# Reshaping an antibody Fv against a Cryobacterium ANTAR domain-containing protein

The target, an ANTAR domain-containing protein from Cryobacterium: MCGACGATVYPDPVMGNEHTLRNRILVAQTVSAVYAGLPGAPRISALAAGWSVTSATGSISLCQTVADIWRALPVGSASVLQQALEMRALAEEPSGLSVRVVALGLDLTRQRLLAGTPR

The starting antibody Fv: VH: QVQLVQSGGEVKKPGASVKVSCKASGYTFTNFATSWVRQAPGQGLEWMGWIYPKDGDTNYEQKFQGRVTMTTDTSTGTAYMELRSLTSDDTAVYYCARAKRYSEDSYYYIGMHVWGQGTTVTVSS VL: DIQLTQSPDSLAVSLGERATINCKSSQSVYNEGLNKFTLAWYQQKPGQPPKLLIYWAKFPKSGVPDRFSGSGSGTDFTLTISSLQAEDVAVYYCQQVYQEPFTFGGGTKVDIK

Computed backbone of the complex, before any changes:
Amino acid sequence: MCGACGATVYPDPVMGNEHTLRNRILVAQTVSAVYAGLPGAPRISALAAGWSVTSATGSISLCQTVADIWRALPVGSASVLQQALEMRALAEEPSGLSVRVVALGLDLTRQRLLAGTPR
Amino acid sequence: QVQLVQSGGEVKKPGASVKVSCKASGYTFTNFATSWVRQAPGQGLEWMGWIYPKDGDTNYEQKFQGRVTMTTDTSTGTAYMELRSLTSDDTAVYYCARAKRYSEDSYYYIGMHVWGQGTTVTVSS
Amino acid sequence: DIQLTQSPDSLAVSLGERATINCKSSQSVYNEGLNKFTLAWYQQKPGQPPKLLIYWAKFPKSGVPDRFSGSGSGTDFTLTISSLQAEDVAVYYCQQVYQEPFTFGGGTKVDIK
């Protein structure tokens, strides 16, 4: 990492130090499973350095972090999405990475709900 | 439908043992810990321990160490809790509950989200 | 062992008013990997098993009415019922699921005033 170049490399807190293709595939699979029973399910593909998210309408977002993936996806009904995230968190064989992906998804979904419900 | 159904209430004399069963359905039994919690009349909840059916691993609260044995029968999806050398202080409702043990860090993921109906154990002379 | 201290032991609240229940842990229950406090809240009505209301300190379980909320940081946690209903008369427990033994708080009985 070069501080003098004016660029900062931000590690993805969810991925940690192991941003491998296998782990990127696991992330894509985890997010896809959350949306599998929901209308307009996106397509999430692992790339060499991140992910692509293709919406149901064909729009493509390039994502460098797991947070970017969640931000590219629709919330729809917040209660329905929260239930899907909870079901995935309790999936019978989740990996530690999958757990962190879902936990971030719950965090961001909750933040969106609070921002939409002023005092 | 995820469900835990416990055996019926029991009356025991001091010094006896009791074995409570907890029949699981609606999920892959070996992928979740079964935890046991008791509640004496008018008192709070007391965590007793858990068993993980995949490998038979257990963890008992120190108060019960040496008096409790938790087991499973994976062919029937049933967890058991046996408490020995009963005294009147063991009069309580005994609950089983499903919890997700996160295998990498040995902690519960979300807590105890499915509970059995409870089994009343009364210890009296 | 992590001790959880709930306060008050009981409270009476008028229908439609706010009920506030506190839980204080003797040490941190913060899971760094999840970026969450692994503290749960349960409701228990007479003759029934406990029911999970809140997980990770502030996430209501799906299906829990919107009047229930959890908050807190560090070692101080709060369950709030924003507008108490008759069906909310119960005993409420916090539990830490951070490290074994997974201890409960002593409980808080909520009644209608």

The site runs from target Q82 to R110, covering two helical stretches and the loop A91 to S95 between them. At the start, the heavy chain (HC) gathers around that loop, while the light chain (LC) lies against the helices. Residues marked HC or LC are the binder's, and unmarked ones are the target's. Numbering is sequential along each chain.

All structures and binding effects here come from computation, not from measurement. Each variant is compared with its parent, the best design so far.

## LC K61R + LC Q99K

Does LC K61R + LC Q99K bind more tightly or more loosely than the starting design?

More tightly, by prediction. In CDR-L2, LC K61 only grazes Q82 and E86, whereas arginine forms a salt bridge with E86, although LC Y55 loses its hydrogen bond to that glutamate. LC position 99, in CDR-L3, makes no lasting contact either way. The salt bridge is the likelier cause, but neither substitution is tested alone. Both carry forward.

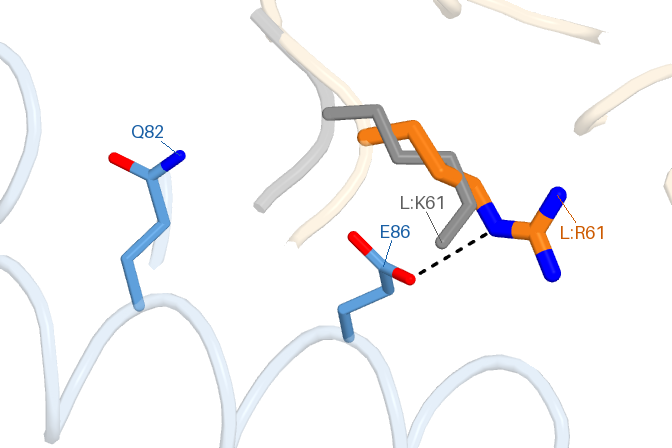
LC K61R beside target Q82 and E86, with the old side chain gray, the new one orange and target residues blue. Each close-up shows one of several predicted models, with close polar atoms joined by dashes; the text counts only contacts that most of the models share.

## HC T28W + LC F59P

Is HC T28W + LC F59P a better binder than the parent?

No, it is predicted to be poorer. In CDR-H1, tryptophan keeps the hydrogen bonds of HC T28 to E92 and adds packing. In CDR-L2, LC F59 rests against L106 and R110, while proline merely brushes R110. Losing that aromatic cover probably outweighs the added contact.

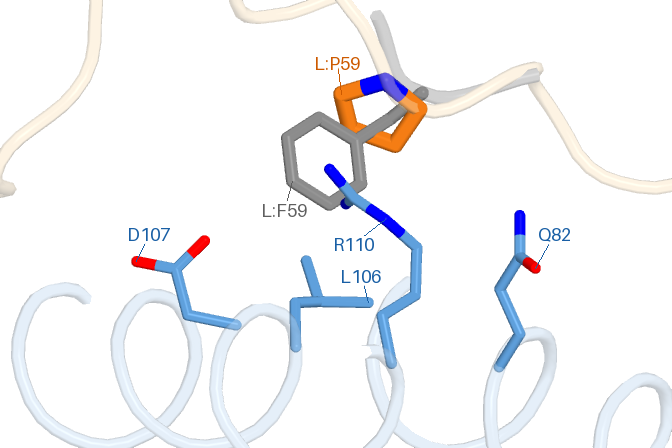
LC F59P with target Q82, L106, D107 and R110.

## HC F32L

Does HC F32L raise, lower or preserve binding?

It lowers predicted binding. The ring of HC F32 in CDR-H1 lies against E92, but leucine only skims L90, and the binder shifts. LC Y55 and LC S62 pick up contacts with E86 and Q82, while HC T28 loses its hydrogen bonds to E92 and LC L34 leaves V99. The ring appears to hold the HC in place on the target's loop.

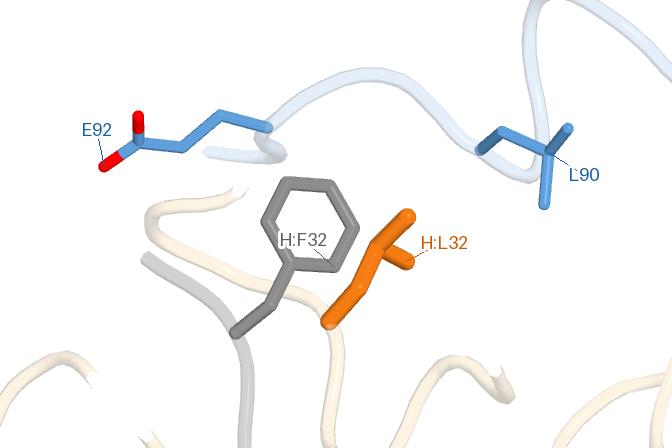
HC F32L with target L90 and E92.

## HC H113R

Would HC H113R be a gain or a loss for binding?

A large predicted loss. HC H113, in CDR-H3, sits against L90. With arginine, no reliable pose emerges, so its contacts are unknown. A long, charged side chain may fit poorly beside this hydrophobic residue.

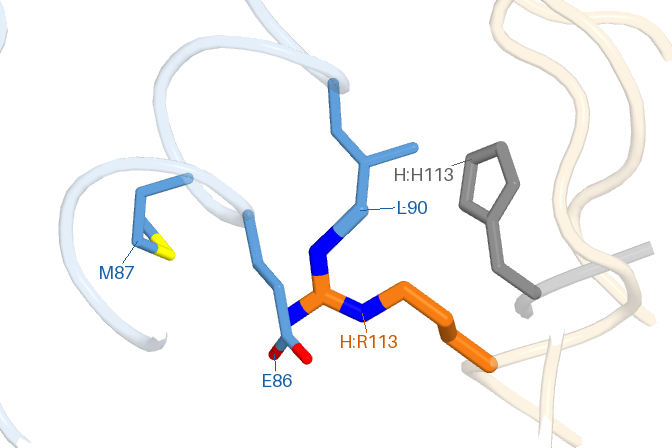
HC H113R with target E86, M87 and L90.

## LC F59Y + LC S62D

Is binding gained or reduced with LC F59Y + LC S62D?

Greatly reduced, in the prediction. LC Y59 keeps the phenylalanine's packing and adds a hydrogen bond to D107. LC D62 retains the serine's backbone hydrogen bond to E86 and also bonds to Q83, while LC K58 comes away from R110. The added bonds do not explain the drop. An aspartate beside acidic E86 may be costly, though the tyrosine could share the blame.

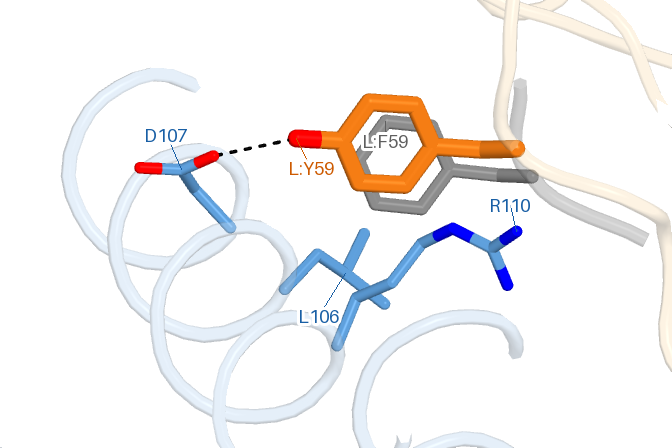
LC F59Y with target L106, D107 and R110.

## HC E104D + LC S62T

Does HC E104D + LC S62T hold the target more tightly or more loosely than the parent?

More tightly, as modelled. The shorter acid in CDR-H3 keeps its hydrogen bond to the backbone of G96. In CDR-L2, threonine preserves the backbone bond to E86, adds another hydrogen bond to it and nestles against Q83. A neutral hydroxyl with an extra methyl seems suited to this spot, although the credit cannot be divided. Both substitutions join the parent.

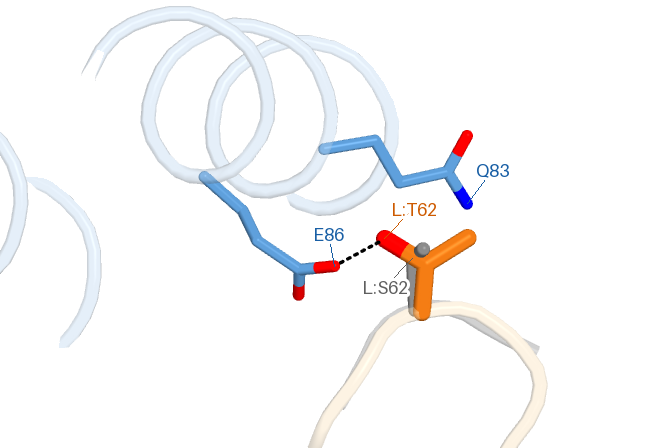
LC S62T with target Q83 and E86.

## LC G33R

Is the LC G33R variant a better binder than its parent?

No, the two are predicted to be on par. LC G33 in CDR-L1 hardly reaches R100. Arginine lies against it but brings two positive charges together, so packing and repulsion may cancel. The parent keeps its glycine.

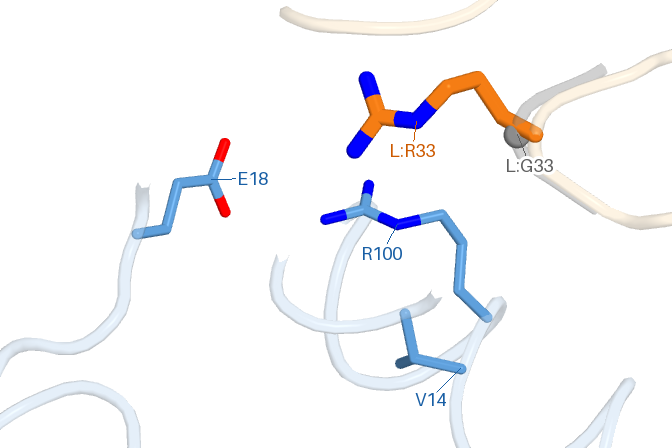
LC G33R with target V14, E18 and R100.

## HC D104N + LC G33A

Does HC D104N + LC G33A raise, lower or preserve binding?

It lowers computed binding. Asparagine loses the aspartate's hydrogen bond to the G96 backbone, while alanine adds packing against R100. HC K100 and LC W56 also slip off P94 and V99, though HC I110 reaches A89. Since LC position 33 tolerates even arginine, the missing carboxylate is the likelier cause. It may suit the backbone amides exposed where a helix begins.

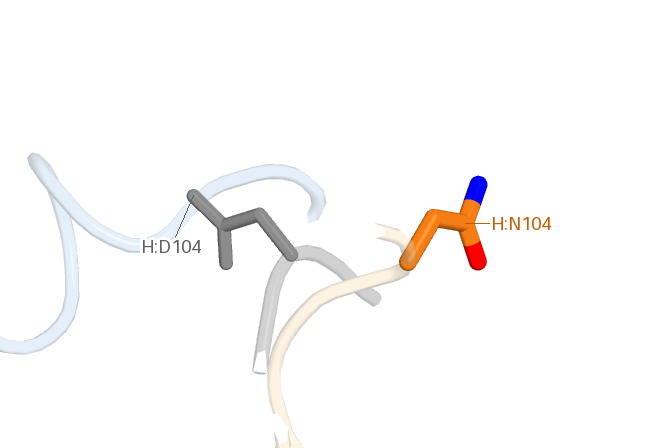
HC D104N, with the old binder laid onto the new pose and no target residue near enough to draw.

## HC H113S + LC F59N

Would HC H113S + LC F59N be a gain or a loss?

A large loss is predicted. Serine no longer reaches L90 as HC H113 does, and asparagine makes only glancing contact with L106 and R110, which LC F59 covers. HC K100 also leaves P94, and LC K36 loses its bond to the A103 backbone. Both rings give way to smaller polar groups, probably leaving nonpolar surface uncovered in two places.

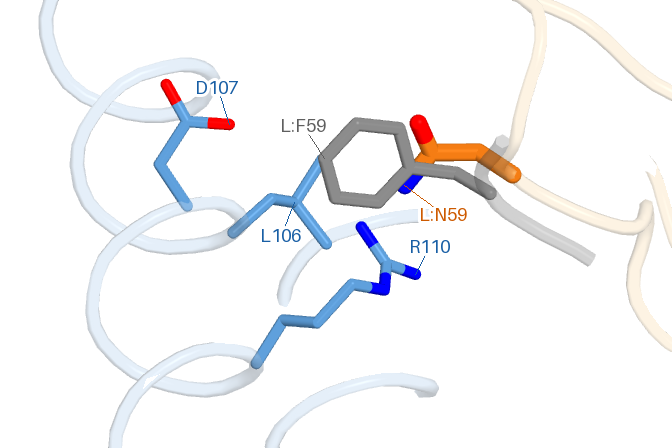
LC F59N with target L106, D107 and R110.

## HC Y102F + LC L34T

Is binding gained or reduced with HC Y102F + LC L34T?

Sharply reduced, as computed. HC Y102 in CDR-H3 hydrogen-bonds to the A89 backbone and contacts P94 and V99. Phenylalanine, lacking the hydroxyl, keeps only V99. In CDR-L1, LC L34 spans V99, R100 and A103, but the shorter threonine reaches only A103. Either loss could be responsible.

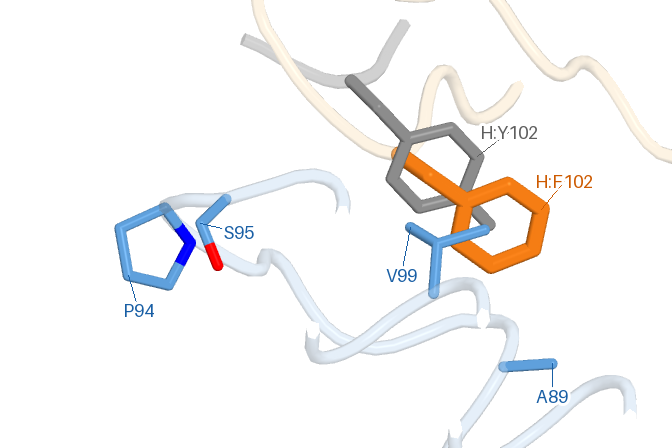
HC Y102F with target A89, P94, S95 and V99.

## LC K36Q

Does the LC K36Q variant bind more tightly or more loosely than the parent?

More tightly, the prediction says. LC K36 in CDR-L1 forms a salt bridge with D107, and both packs against A103 and bonds to its backbone. Glutamine simply hydrogen-bonds to D107. However, LC K58 now takes over the salt bridge, LC F59 settles against D107 and LC Y55 reaches L106, although LC L34 leaves A103. Removing one lysine seems to let CDR-L2 seat better. This variant becomes the parent.

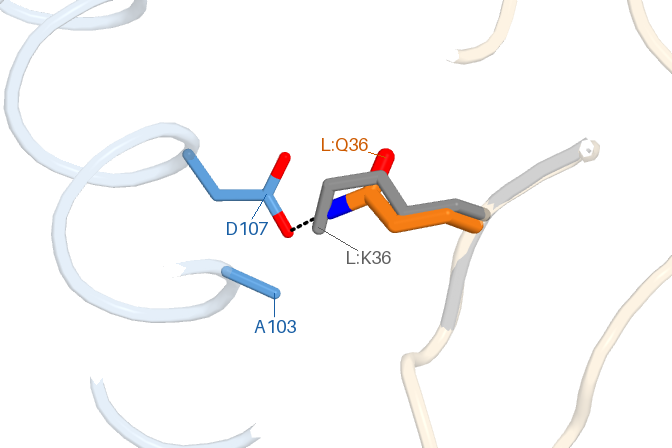
LC K36Q with target A103 and D107.

## LC Y55R

Is LC Y55R an improvement on the parent as a binder?

No, it is predicted to be far poorer. LC Y55, a framework residue next to CDR-L2, lies against both E86 and L106. Arginine gains a salt bridge with E86 but abandons L106, and LC Q36 loses its bond to D107. With LC R61 already pairing with E86, another charge apparently cannot make up for the ring.

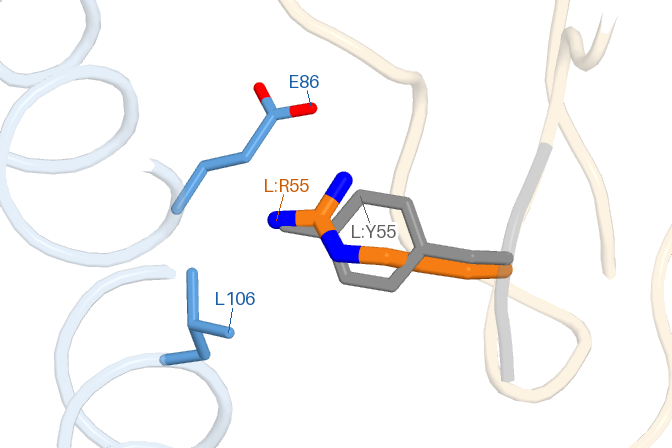
LC Y55R with target E86 and L106.

## HC Y108L + LC F59Y

Does HC Y108L + LC F59Y raise, lower or preserve binding?

It lowers modelled binding. HC Y108 in CDR-H3 covers G96, V99 and R100 and hydrogen-bonds to R100, whereas leucine holds no lasting contact. LC Y59 stays on L106 and R110 and trades packing against D107 for hydrogen bonds. The lost HC contacts offer the simplest explanation, but both variants carrying LC F59Y fall behind, so it may contribute.

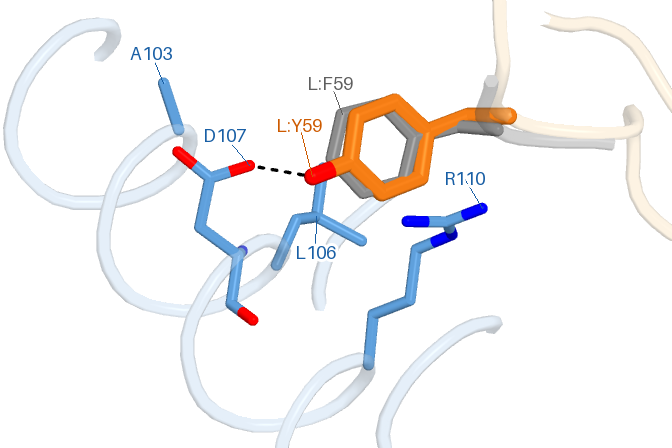
LC F59Y with target A103, L106, D107 and R110.

## HC S103E

Would HC S103E be a gain or a loss for binding?

Neither, by prediction. Serine and glutamate both lack a stable target contact at this CDR-H3 position, so the new charge probably faces solvent. Neighbouring HC D104 stops packing against S95 at no evident cost. The parent is unchanged.

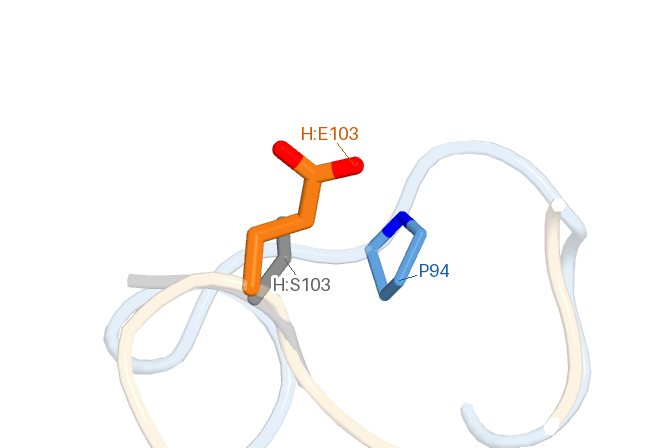
HC S103E with target P94.

## HC Y27W + LC Y55H

Is binding gained or reduced with HC Y27W + LC Y55H?

Predicted binding is much reduced. HC position 27 in CDR-H1 only grazes E92 with either ring. Histidine at LC position 55 makes faint contact with E86 and L106, where tyrosine packs against both. The smaller, more polar ring probably fails to fill the space, though the tryptophan's effect is not isolated.

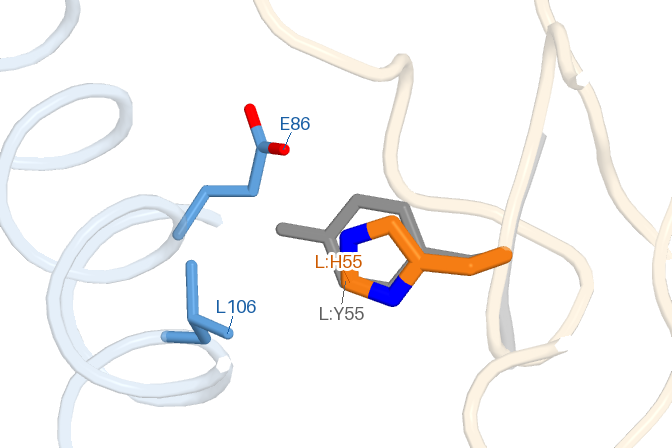
LC Y55H with target E86 and L106.

## LC Y55Q

Does LC Y55Q tighten or loosen binding relative to the parent?

It is predicted to loosen it greatly. Glutamine leaves L106 and scarcely meets E86, and new contact between HC I110 and A89 does not compensate. Like arginine and histidine, it loses the packing against L106, suggesting that this position needs a broad, largely nonpolar face.

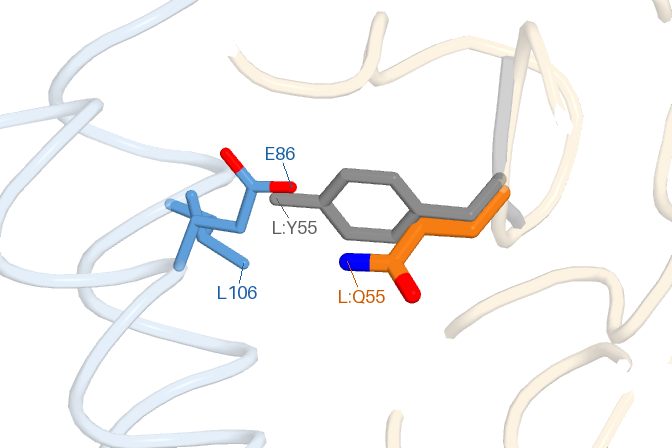
LC Y55Q with target E86 and L106.

## LC G33Q + LC R61N

Is LC G33Q + LC R61N a better binder than the parent?

No, it is computed to be much poorer. LC Q33 stays at the fringe of R100, as glycine does. LC N61 gives up the salt bridge with E86 and just brushes L90. LC Y55 moves from E86 to A89 as LC P60 meets E86, while HC Y102 loses its bond to A89 and HC H113 leaves L90. The salt bridge plausibly steadies both chains, although LC R61N is not tested alone.

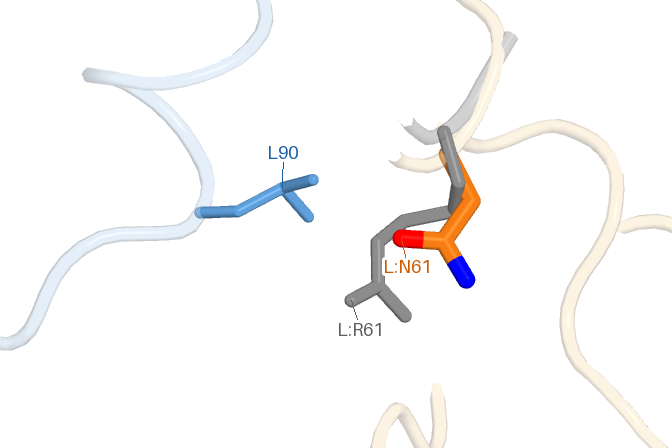
LC R61N near target L90, with the old binder laid onto the new pose.

## What this target wants from a binder

The best design carries HC E104D + LC K36Q + LC K61R + LC S62T + LC Q99K. It is predicted to bind far better than the start, with a confidently modelled interface.

Its sequence is: VH: QVQLVQSGGEVKKPGASVKVSCKASGYTFTNFATSWVRQAPGQGLEWMGWIYPKDGDTNYEQKFQGRVTMTTDTSTGTAYMELRSLTSDDTAVYYCARAKRYSDDSYYYIGMHVWGQGTTVTVSS VL: DIQLTQSPDSLAVSLGERATINCKSSQSVYNEGLNQFTLAWYQQKPGQPPKLLIYWAKFPRTGVPDRFSGSGSGTDFTLTISSLQAEDVAVYYCQQVYKEPFTFGGGTKVDIK

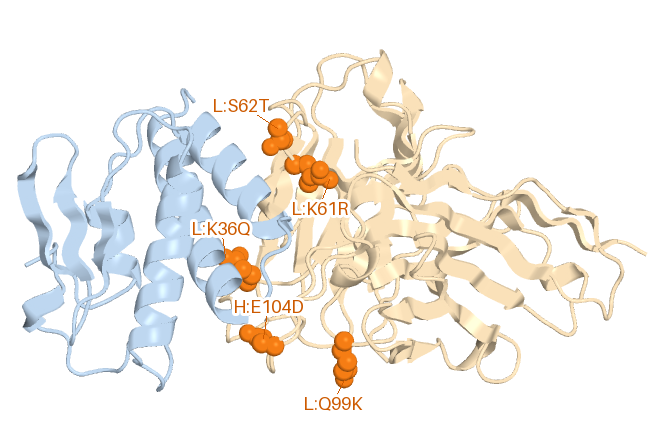
The whole final complex, with the target pale blue, the binder pale orange and side chains that differ from the start as orange spheres.

The predictions favor rings over the target's nonpolar surfaces. The clearest cases are LC Y55 across E86 and L106, HC F32 against the side chain of E92, and HC H113 on L90. Paired substitutions also support keeping LC F59 on L106 and R110, and HC Y102, HC Y108 and LC L34 around V99.

Among polar contacts, the predictions favor arginine at LC position 61 and threonine at LC position 62 for E86, and an acid at HC position 104 for the G96 backbone. At D107 they prefer neutral LC Q36, with LC K58 supplying the charge. LC position 33 and HC position 103 each tolerate a new charge without benefit.

The predictions argue against replacing the interface rings with smaller or charged side chains, and possibly against an acid beside E86. An extra salt bridge or hydrogen bond does not rescue the variants that give up this packing.